How does a binder grip a surface where greasy side chains lie right beside charged ones? The site considered here sets leucine, valine, phenylalanine and isoleucine among lysines and acidic residues, so a partner must pack against nonpolar groups while accommodating charges and backbone polar atoms. It belongs to a (2Fe-2S) ferredoxin domain-containing protein from an unclassified Candidatus Hydrogenedentes organism, and the binder is a nanobody. All structures and binding outcomes here are computational estimates, and none has been measured.

Target sequence, possibly a single domain of the protein: MGDKKHDKVKIKVCVGSHCKDNKGKKIARRLGEWVSAFGLEDKVRVTRCDCLKRCKEAAVVVVPAKGLVFEKVKPGDAEQIIKAASE

Starting nanobody: QVQLQESGGGLVQAGGSLRLSCAASGRGFSAYSMGWFRQAPGKEREFVAAITPLDGTTYDADSVKGRFAISRDNAKNTVYLQMNSLKPEDTAVYYCAASHTVRWRGRLEDADYWGQGTQVTVSS

The predicted pose of the binder on its target:
């Protein structure tokens, strides 16, 4: 059937550009690992963005299509975020 | 954006129980940390209890530990506060609050949205 990137639920991992921590990359990787573990490669896409200058809120993960916003995310939150995004 | 509406407040005798509800409207309820606060006349608003969105971990203020229990139902977009063994000191306006902070322990500064409040009065 039609295979378009725009049909996937997008998860954006956003960290402040002034933060010294590389947690955004680790969080995005863990999210991708759970996308694969749940067999969701055709339905979910994970990307990174530098959209915030607020280290106290980092990391921020958003799922725009579902109106979800998570702040102060840690790598260990990835499984549950994928579950929320795929419901 | 989320709008919060508390209900279930009222007058109850000391030693009694009451269950507060907070209905959320808008999108993304499952991603919010939810919390209850209270404010007695002439006092500052204080934290009562919070519940995380992901794993459902709860945090309780020491003054209510063992007596109050916060819970949530994501299917109904609702958070609850079960209040048992009520004391006159629990008399206050109770507020529901929501935060984007995933592991919100009830810091007032991290509350992003507030309800209008519901009065709980505990008579002796």
């Amino acid at each position: 059937m039609g295979d378009k990137k725009h049909d996937k639920v997008k998860i954006k991992v956003c960290v402040g550009s002034h933060c010294k921590d590389n947690k955004g990359k680790k969080i995005a990787r863990r999210l991708g690992e759970w996308v694969s573990a749940f067999g969701l490669e055709d339905k979910v896409r994970v990307t990174r963005c530098d959209c915030l200058k607020r280290c106290k809120e980092a990391a921020v993960v958003v799922v725009p299509a579902k109106g979800l916003v998570f702040e102060k995310v840690k790598p260990g939150d990835a499984e549950q975020i994928i579950k929320a995004a795929s419901e | 954006q989320v709008q919060l509406q508390e209900s279930g407040g009222g007058l109850v005798q000391a030693g009694g129980s009451l269950r507060l509800s907070c209905a959320a409207s808008g999108r993304g309820f499952s991603a919010y940390s939810m919390g209850w606060f209270r404010q007695a006349p002439g006092k500052e608003r204080e934290f009562v209890a919070a519940i995380t969105p992901l794993d459902g971990t709860t945090y309780d203020a020491d003054s209510v530990k063992g007596r109050f229990a916060i819970s949530r139902d994501n299917a109904k977009n609702t958070v609850y506060l079960q209040m048992n063994s009520l004391k006159p000191e629990d008399t206050a306006v109770y507020y529901c609050a929501a935060s984007h902070t995933v592991r919100w322990r009830g810091r007032l500064e991290d509350a992003d949205y507030w309800g209008q409040g519901t009065q709980v009065t505990v008579s002796s």

Residues are numbered sequentially along each chain, without an antibody numbering scheme. On the target, Gly67 to Lys72 lie in strands, while Ala65, Lys66, Asp77, Gln80 and Ile81 lie in helices. Every mutation is in the nanobody's binding loops, CDR1, CDR2 or CDR3. Each candidate is compared with the parent sequence, meaning the best design so far.

What happens when p.Gly28Leu, p.Ala31Val and p.Arg103Met are combined? In CDR1, Gly28 grazes the target's Gly67 and Leu68, and Ala31 packs against its Leu68 and Phe70. In CDR3, Arg103 forms a salt bridge with target Asp77 but sits near the like-charged Lys74.

Result: The trio is predicted to diminish binding sharply, and no reliable pose emerges. Crowding in CDR1 or the lost salt bridge could be responsible, but the effects cannot be separated.

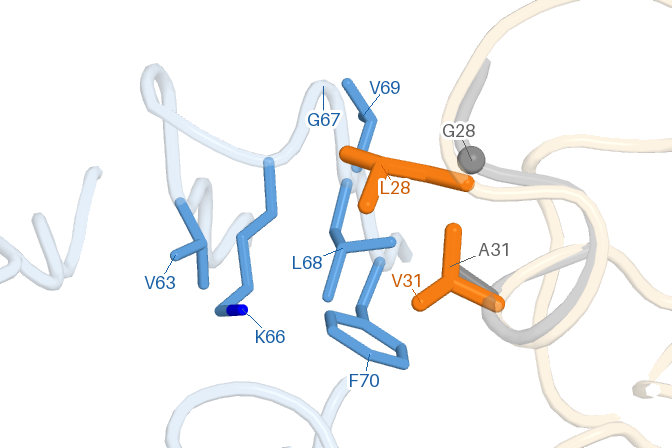
Mutations p.Ala31Val and p.Gly28Leu are overlaid on the parent's pose near target Lys66 to Phe70, with old side chains gray, new ones orange and target residues blue. Here and below, any dashes link polar atoms that lie close in one sampled model; the text goes by what most predictions agree on, which may be fewer bonds.

What does p.Val102Ala do? This CDR3 valine rests against the target's Phe70 and shares a backbone-to-backbone hydrogen bond with its Glu71.

Result: Predicted binding diminishes greatly, leaving no dependable model of the complex. Alanine has the same backbone groups, so the likely loss is nonpolar contact with Phe70.

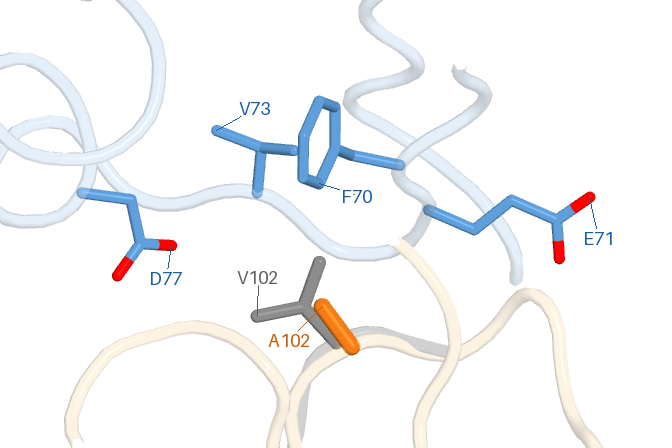
Here p.Val102Ala is overlaid on the parent's pose beside target Phe70, Glu71, Val73 and Asp77.

How does p.His100Val fare? His100, in CDR3, lies against the target's Val69 and Glu71, and its backbone hydrogen-bonds to that of Glu71.

Result: Valine is predicted to diminish binding severely, and the nanobody cannot be placed with confidence. A short, branched hydrocarbon probably cannot replace a flat, polar ring beside a glutamate.

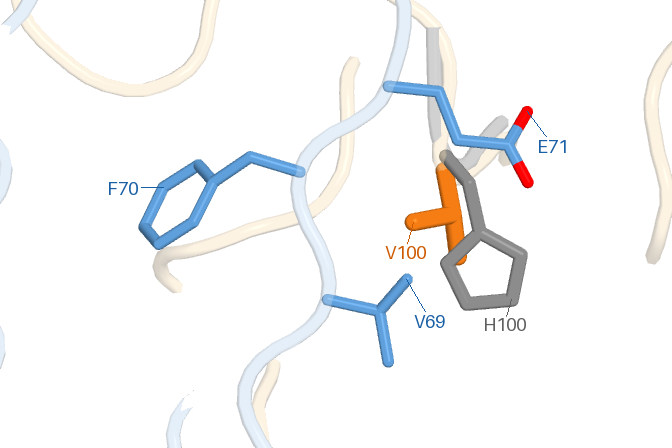
The p.His100Val mutation is superimposed on the parent's pose at target Val69, Phe70 and Glu71.

What about p.His100Trp, which puts a larger aromatic group where histidine meets the target's Val69 and Glu71?

Result: The prediction is for greatly diminished binding, with an uncertain pose. Aromatic character alone appears insufficient, and the double ring may be too bulky.

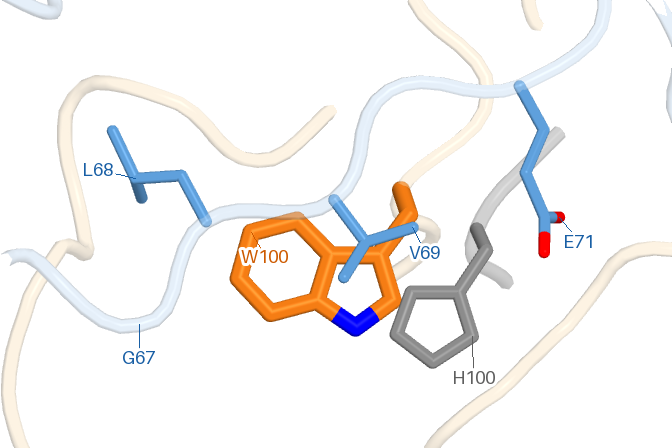
This view shows p.His100Trp with target Gly67, Leu68, Val69 and Glu71.

What follows from p.Arg27Trp in CDR1? Arg27 hydrogen-bonds to the backbone of the target's Ala65 and leans on its Lys66.

Result: Binding is predicted to diminish, and no trustworthy pose is found. Tryptophan likely lacks the flexible reach that lets arginine donate a hydrogen bond there.

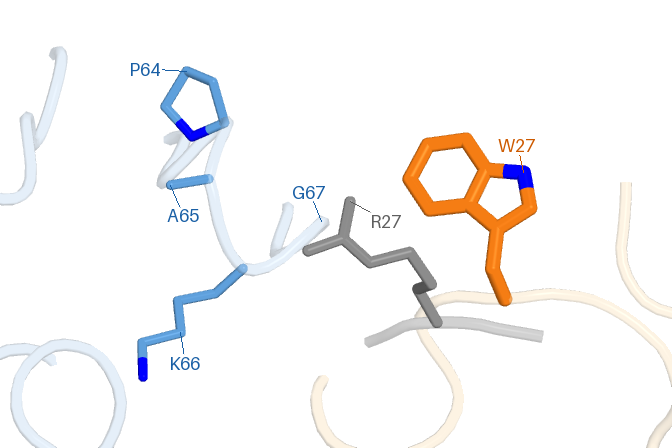
The p.Arg27Trp mutation appears alongside target Pro64, Ala65, Lys66 and Gly67.

How does the candidate p.His100Leu compare? Leucine is close in size to the histidine that contacts target Val69 and Glu71, but is nonpolar.

Result: It is predicted to diminish binding steeply, without a settled pose. Similar bulk seems not to compensate for the ring's shape or polarity.

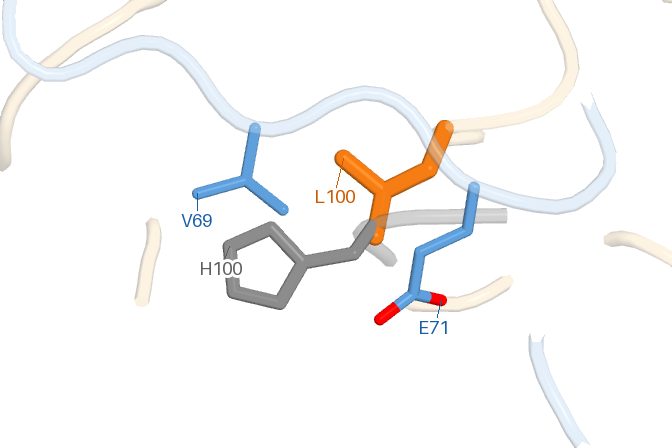
Target Val69 and Glu71 are drawn with p.His100Leu.

What is the effect of p.Thr101Ile? Thr101 sits in CDR3, between His100 and Val102, and touches the target's Lys72.

Result: Predicted binding diminishes, and the complex is no longer modelled reliably. Isoleucine both adds bulk and removes a hydroxyl, and either change might matter.

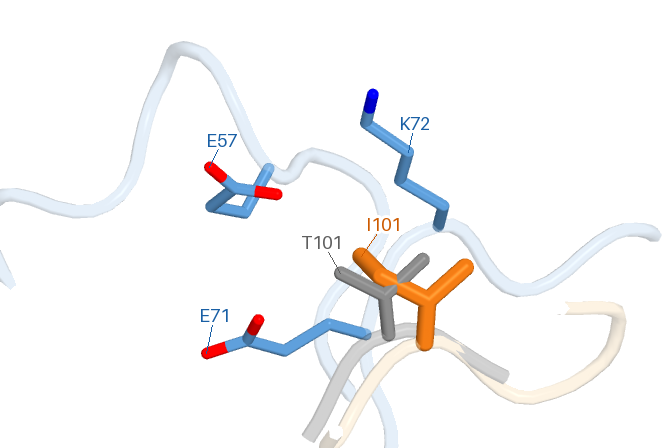
The close-up shows p.Thr101Ile near target Glu57, Glu71 and Lys72.

What does p.Val102Ile bring? It adds a carbon to the valine that contacts target Phe70 and pairs with the backbone of Glu71.

Result: This candidate is predicted to boost binding and becomes the parent sequence. Ile102 keeps those interactions and also reaches the target's helical Asp77 and Ile81. Given the alanine result, this position likely needs enough hydrocarbon to fill the space beside Phe70.

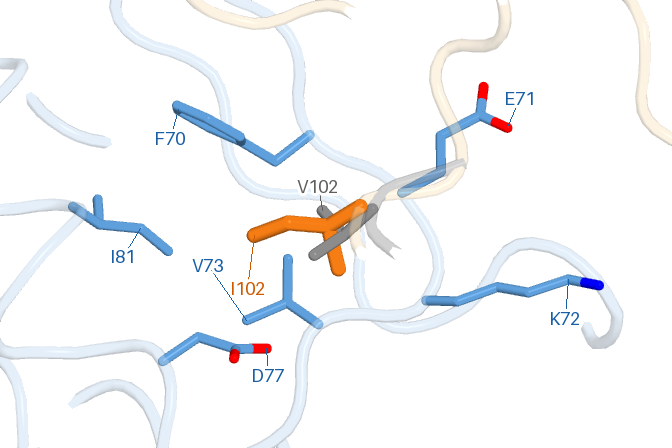
Here p.Val102Ile is shown among target Phe70, Glu71, Val73, Asp77 and Ile81.

How does p.His100Arg behave? It places a positive charge where histidine packs against the target's Val69 and acidic Glu71.

Result: A large drop in binding is predicted, and the pose is unresolved. Any attraction to Glu71 apparently fails to offset the loss of histidine's compact fit.

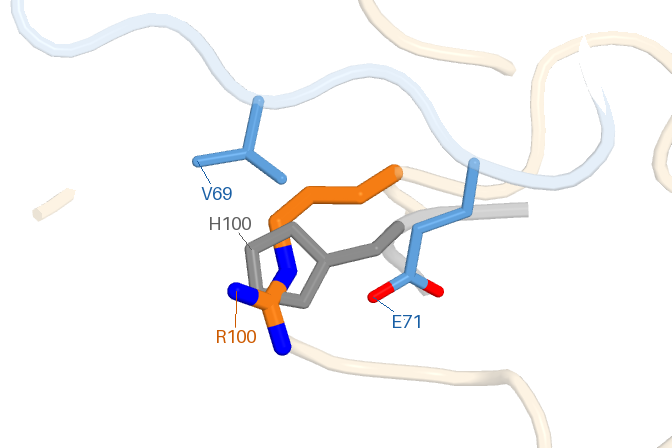
The p.His100Arg mutation is pictured with target Val69 and Glu71.

What happens with p.Thr101Val? Threonine's hydroxyl becomes a methyl group in the side chain touching target Lys72.

Result: Predicted binding is essentially unchanged, so the parent sequence stays. Val101 still contacts Lys72, and the nanobody's Ile102 picks up target Val73. The hydroxyl looks dispensable, suggesting that isoleucine's problem was size, although it was tried in an earlier parent.

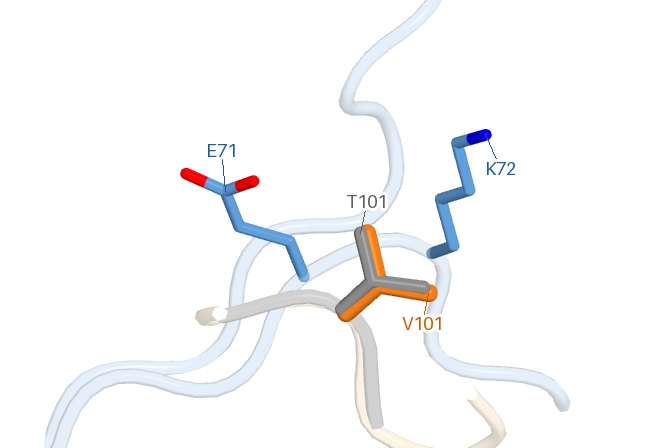
This close-up places p.Thr101Val beside target Glu71 and Lys72.

What does p.His100Lys do? Lysine offers a slimmer positive side chain than arginine in place of the ring lying on target Val69 and Glu71.

Result: It too is predicted to diminish binding heavily, with no credible pose. Since nonpolar, larger aromatic and cationic replacements all fall short, histidine's particular mix of shape and polarity probably matters.

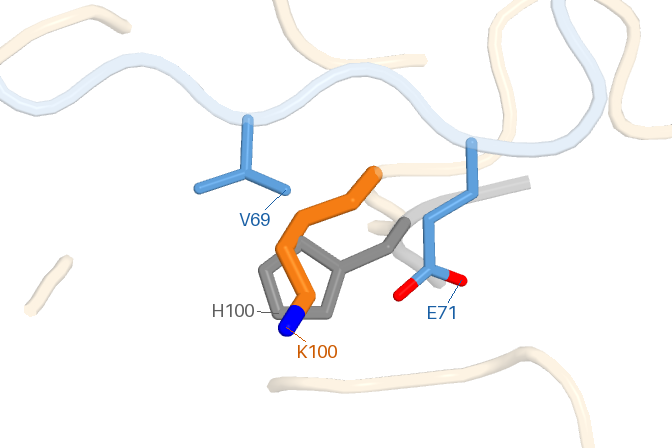
Target Val69 and Glu71 accompany p.His100Lys in this view.

How does p.Ala31Leu fare? It enlarges the CDR1 side chain that sits against the target's hydrophobic Leu68 and Phe70.

Result: Binding is predicted to diminish drastically, and no convincing arrangement is found. The neighbors suit leucine chemically, but there is probably too little room.

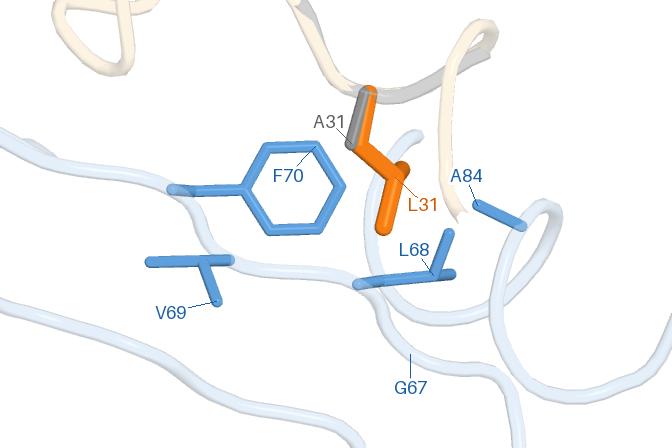
The p.Ala31Leu mutation is overlaid on the parent's pose near target Leu68, Val69, Phe70 and Ala84.

How does p.Arg27Trp behave in the parent sequence carrying Ile102? Here Arg27's contact is its hydrogen bond to the backbone of target Ala65.

Result: Predicted binding diminishes again, this time by a wide margin, and the pose remains uncertain. The repeat supports the inference that arginine's hydrogen bond helps anchor CDR1.

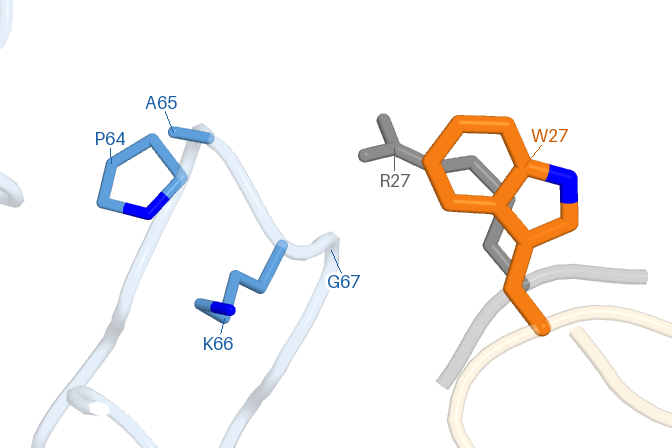
Here p.Arg27Trp is drawn near target Pro64 to Gly67.

What comes of p.Ala31Ser? It adds a hydroxyl to the alanine nestled against target Leu68 and Phe70.

Result: Serine is predicted to boost binding, and this candidate becomes the parent sequence. Ser31 preserves the packing and adds a hydrogen bond to the backbone of target Val69, while Ile102 gains contact with target Val73. Serine seems small enough to fit where leucine does not, and finds a polar partner among greasy side chains.

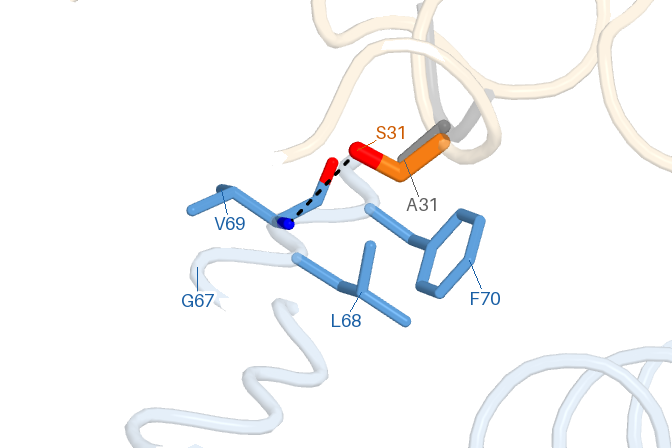
The view shows p.Ala31Ser with target Gly67, Leu68, Val69 and Phe70.

What is the effect of p.Asp55Phe in CDR2? Asp55 hydrogen-bonds through its backbone to the target's Gln80.

Result: The mutation is predicted to diminish binding. Phe55 lies against Gln80, but the hydrogen bond is gone, and the new packing may not repay that loss.

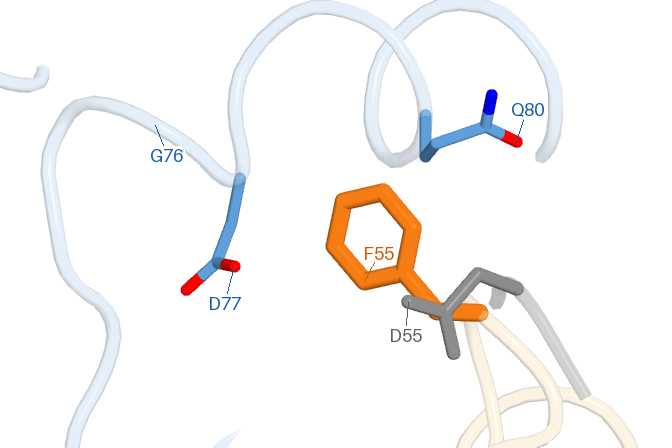
Target Gly76, Asp77 and Gln80 are shown with p.Asp55Phe.

What does p.Asp112Ala change? This CDR3 aspartate sits near the target's Glu71, which is also negatively charged.

Result: Predicted binding holds about level, and the parent sequence is retained. Ala112 makes no lasting contact with the target. The repulsion it removes may have been weak, as is common for charges exposed to water.

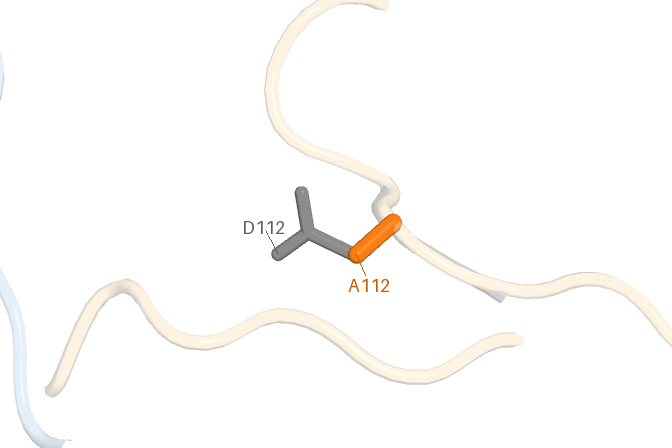
The p.Asp112Ala mutation is shown with no target residue close enough to be drawn.

What happens when p.Asp55Phe, p.Ile102Val and p.Asp112Ala come together? Asp55 has its backbone bond to target Gln80, and Asp112 is near target Glu71. Ile102 touches the target's Phe70, Val73, Asp77 and Ile81 and pairs with the Glu71 backbone.

Result: The combination is predicted to boost binding and becomes the parent sequence. Phe55 rests on Gln80, Val102 keeps only Phe70 and the backbone bond, and Ala112 has no stable partner. The nanobody's Leu54 gains contact with target Asp77. These contacts do not readily explain the gain. None of the mutations can take individual credit, and the earlier results suggest that their effects depend on one another.

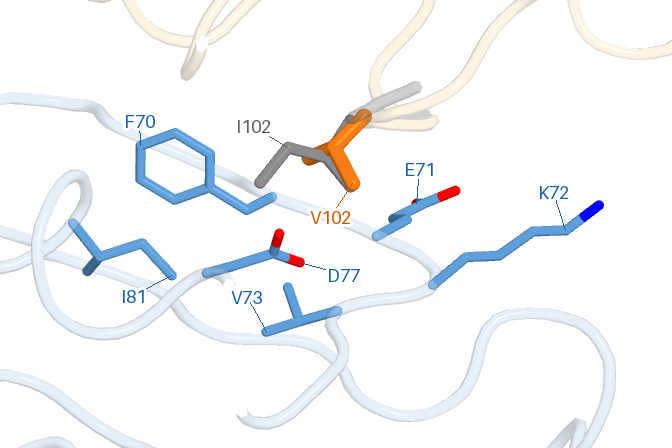
Of this candidate's mutations, p.Ile102Val is shown, amid target Phe70, Glu71, Val73, Asp77 and Ile81.

How does p.Gly28Thr compare? Gly28, in CDR1, only brushes the target's Lys66, Gly67 and Leu68.

Result: Threonine is predicted to diminish binding substantially. It packs against Gly67, but the nanobody's Arg27 and Ser31 lose their hydrogen bonds to the backbone of target Ala65 and Val69. A side chain here probably displaces or reshapes the loop.

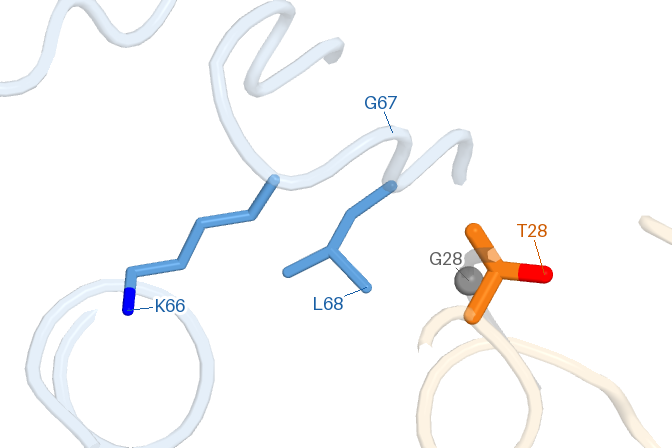
The p.Gly28Thr mutation appears beside target Lys66, Gly67 and Leu68.

What follows from combining p.Gly28Glu, p.Leu54Ile and p.Thr101Asn? Gly28 skims target Lys66 to Leu68, and Thr101 touches target Lys72. In CDR2, Leu54 packs among the target's Phe70, Asp77, Gln80 and Ile81.

Result: Predicted binding diminishes sharply, and no reliable complex is obtained. Losing Gly28 is a plausible cause given the threonine result, but the other mutations could contribute as well.

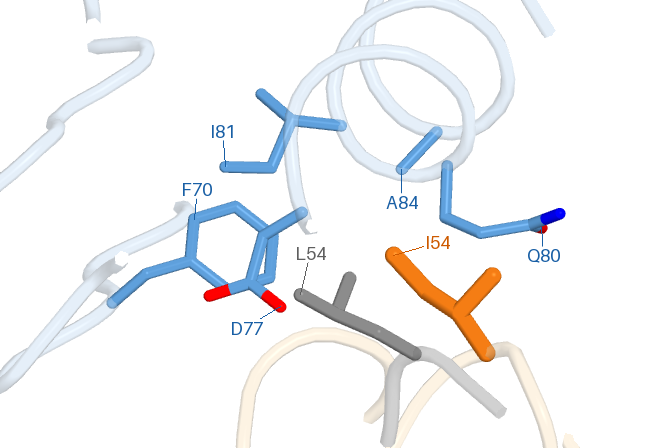
Here p.Leu54Ile is overlaid on the parent's pose among target Phe70, Asp77, Gln80, Ile81 and Ala84.

The best design overall carries p.Ala31Ser, p.Asp55Phe and p.Asp112Ala, with position 102 back at its original valine. It is predicted to bind far better than the starting nanobody, and its interface is modelled with confidence.

Final nanobody: QVQLQESGGGLVQAGGSLRLSCAASGRGFSSYSMGWFRQAPGKEREFVAAITPLFGTTYDADSVKGRFAISRDNAKNTVYLQMNSLKPEDTAVYYCAASHTVRWRGRLEDAAYWGQGTQVTVSS

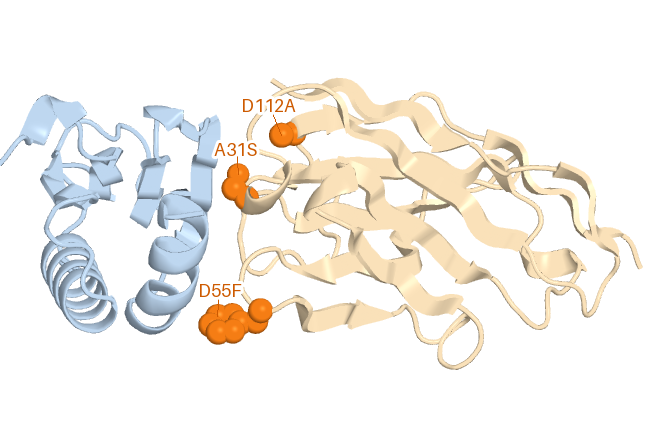
The whole final complex shows the target in pale blue, the nanobody in pale orange and side chains that differ from the start as orange spheres.

What, then, does this target want from a binder? The predictions favor a CDR3 that pairs its backbone with target Glu71 through positions 100 and 102. They favor histidine at 100, a compact threonine or valine at 101, and valine or isoleucine at 102 against target Phe70. In CDR1 they favor Arg27 and Ser31, which hydrogen-bond to the target's backbone, along with a glycine at 28.

The nanobody's Leu54 packs between target Phe70 and the helix bearing Ile81, and its Arg103 forms a salt bridge with target Asp77, although neither is tested alone. Phe55 and Ala112 are favored only together, in a design with Val102.

The predictions argue against replacing His100, shrinking position 102 to alanine, putting tryptophan at 27, or adding bulky side chains at 28, 31 or 101. On this surface they favor closely fitted side chains and hydrogen bonds to the target's backbone over extra hydrophobic bulk.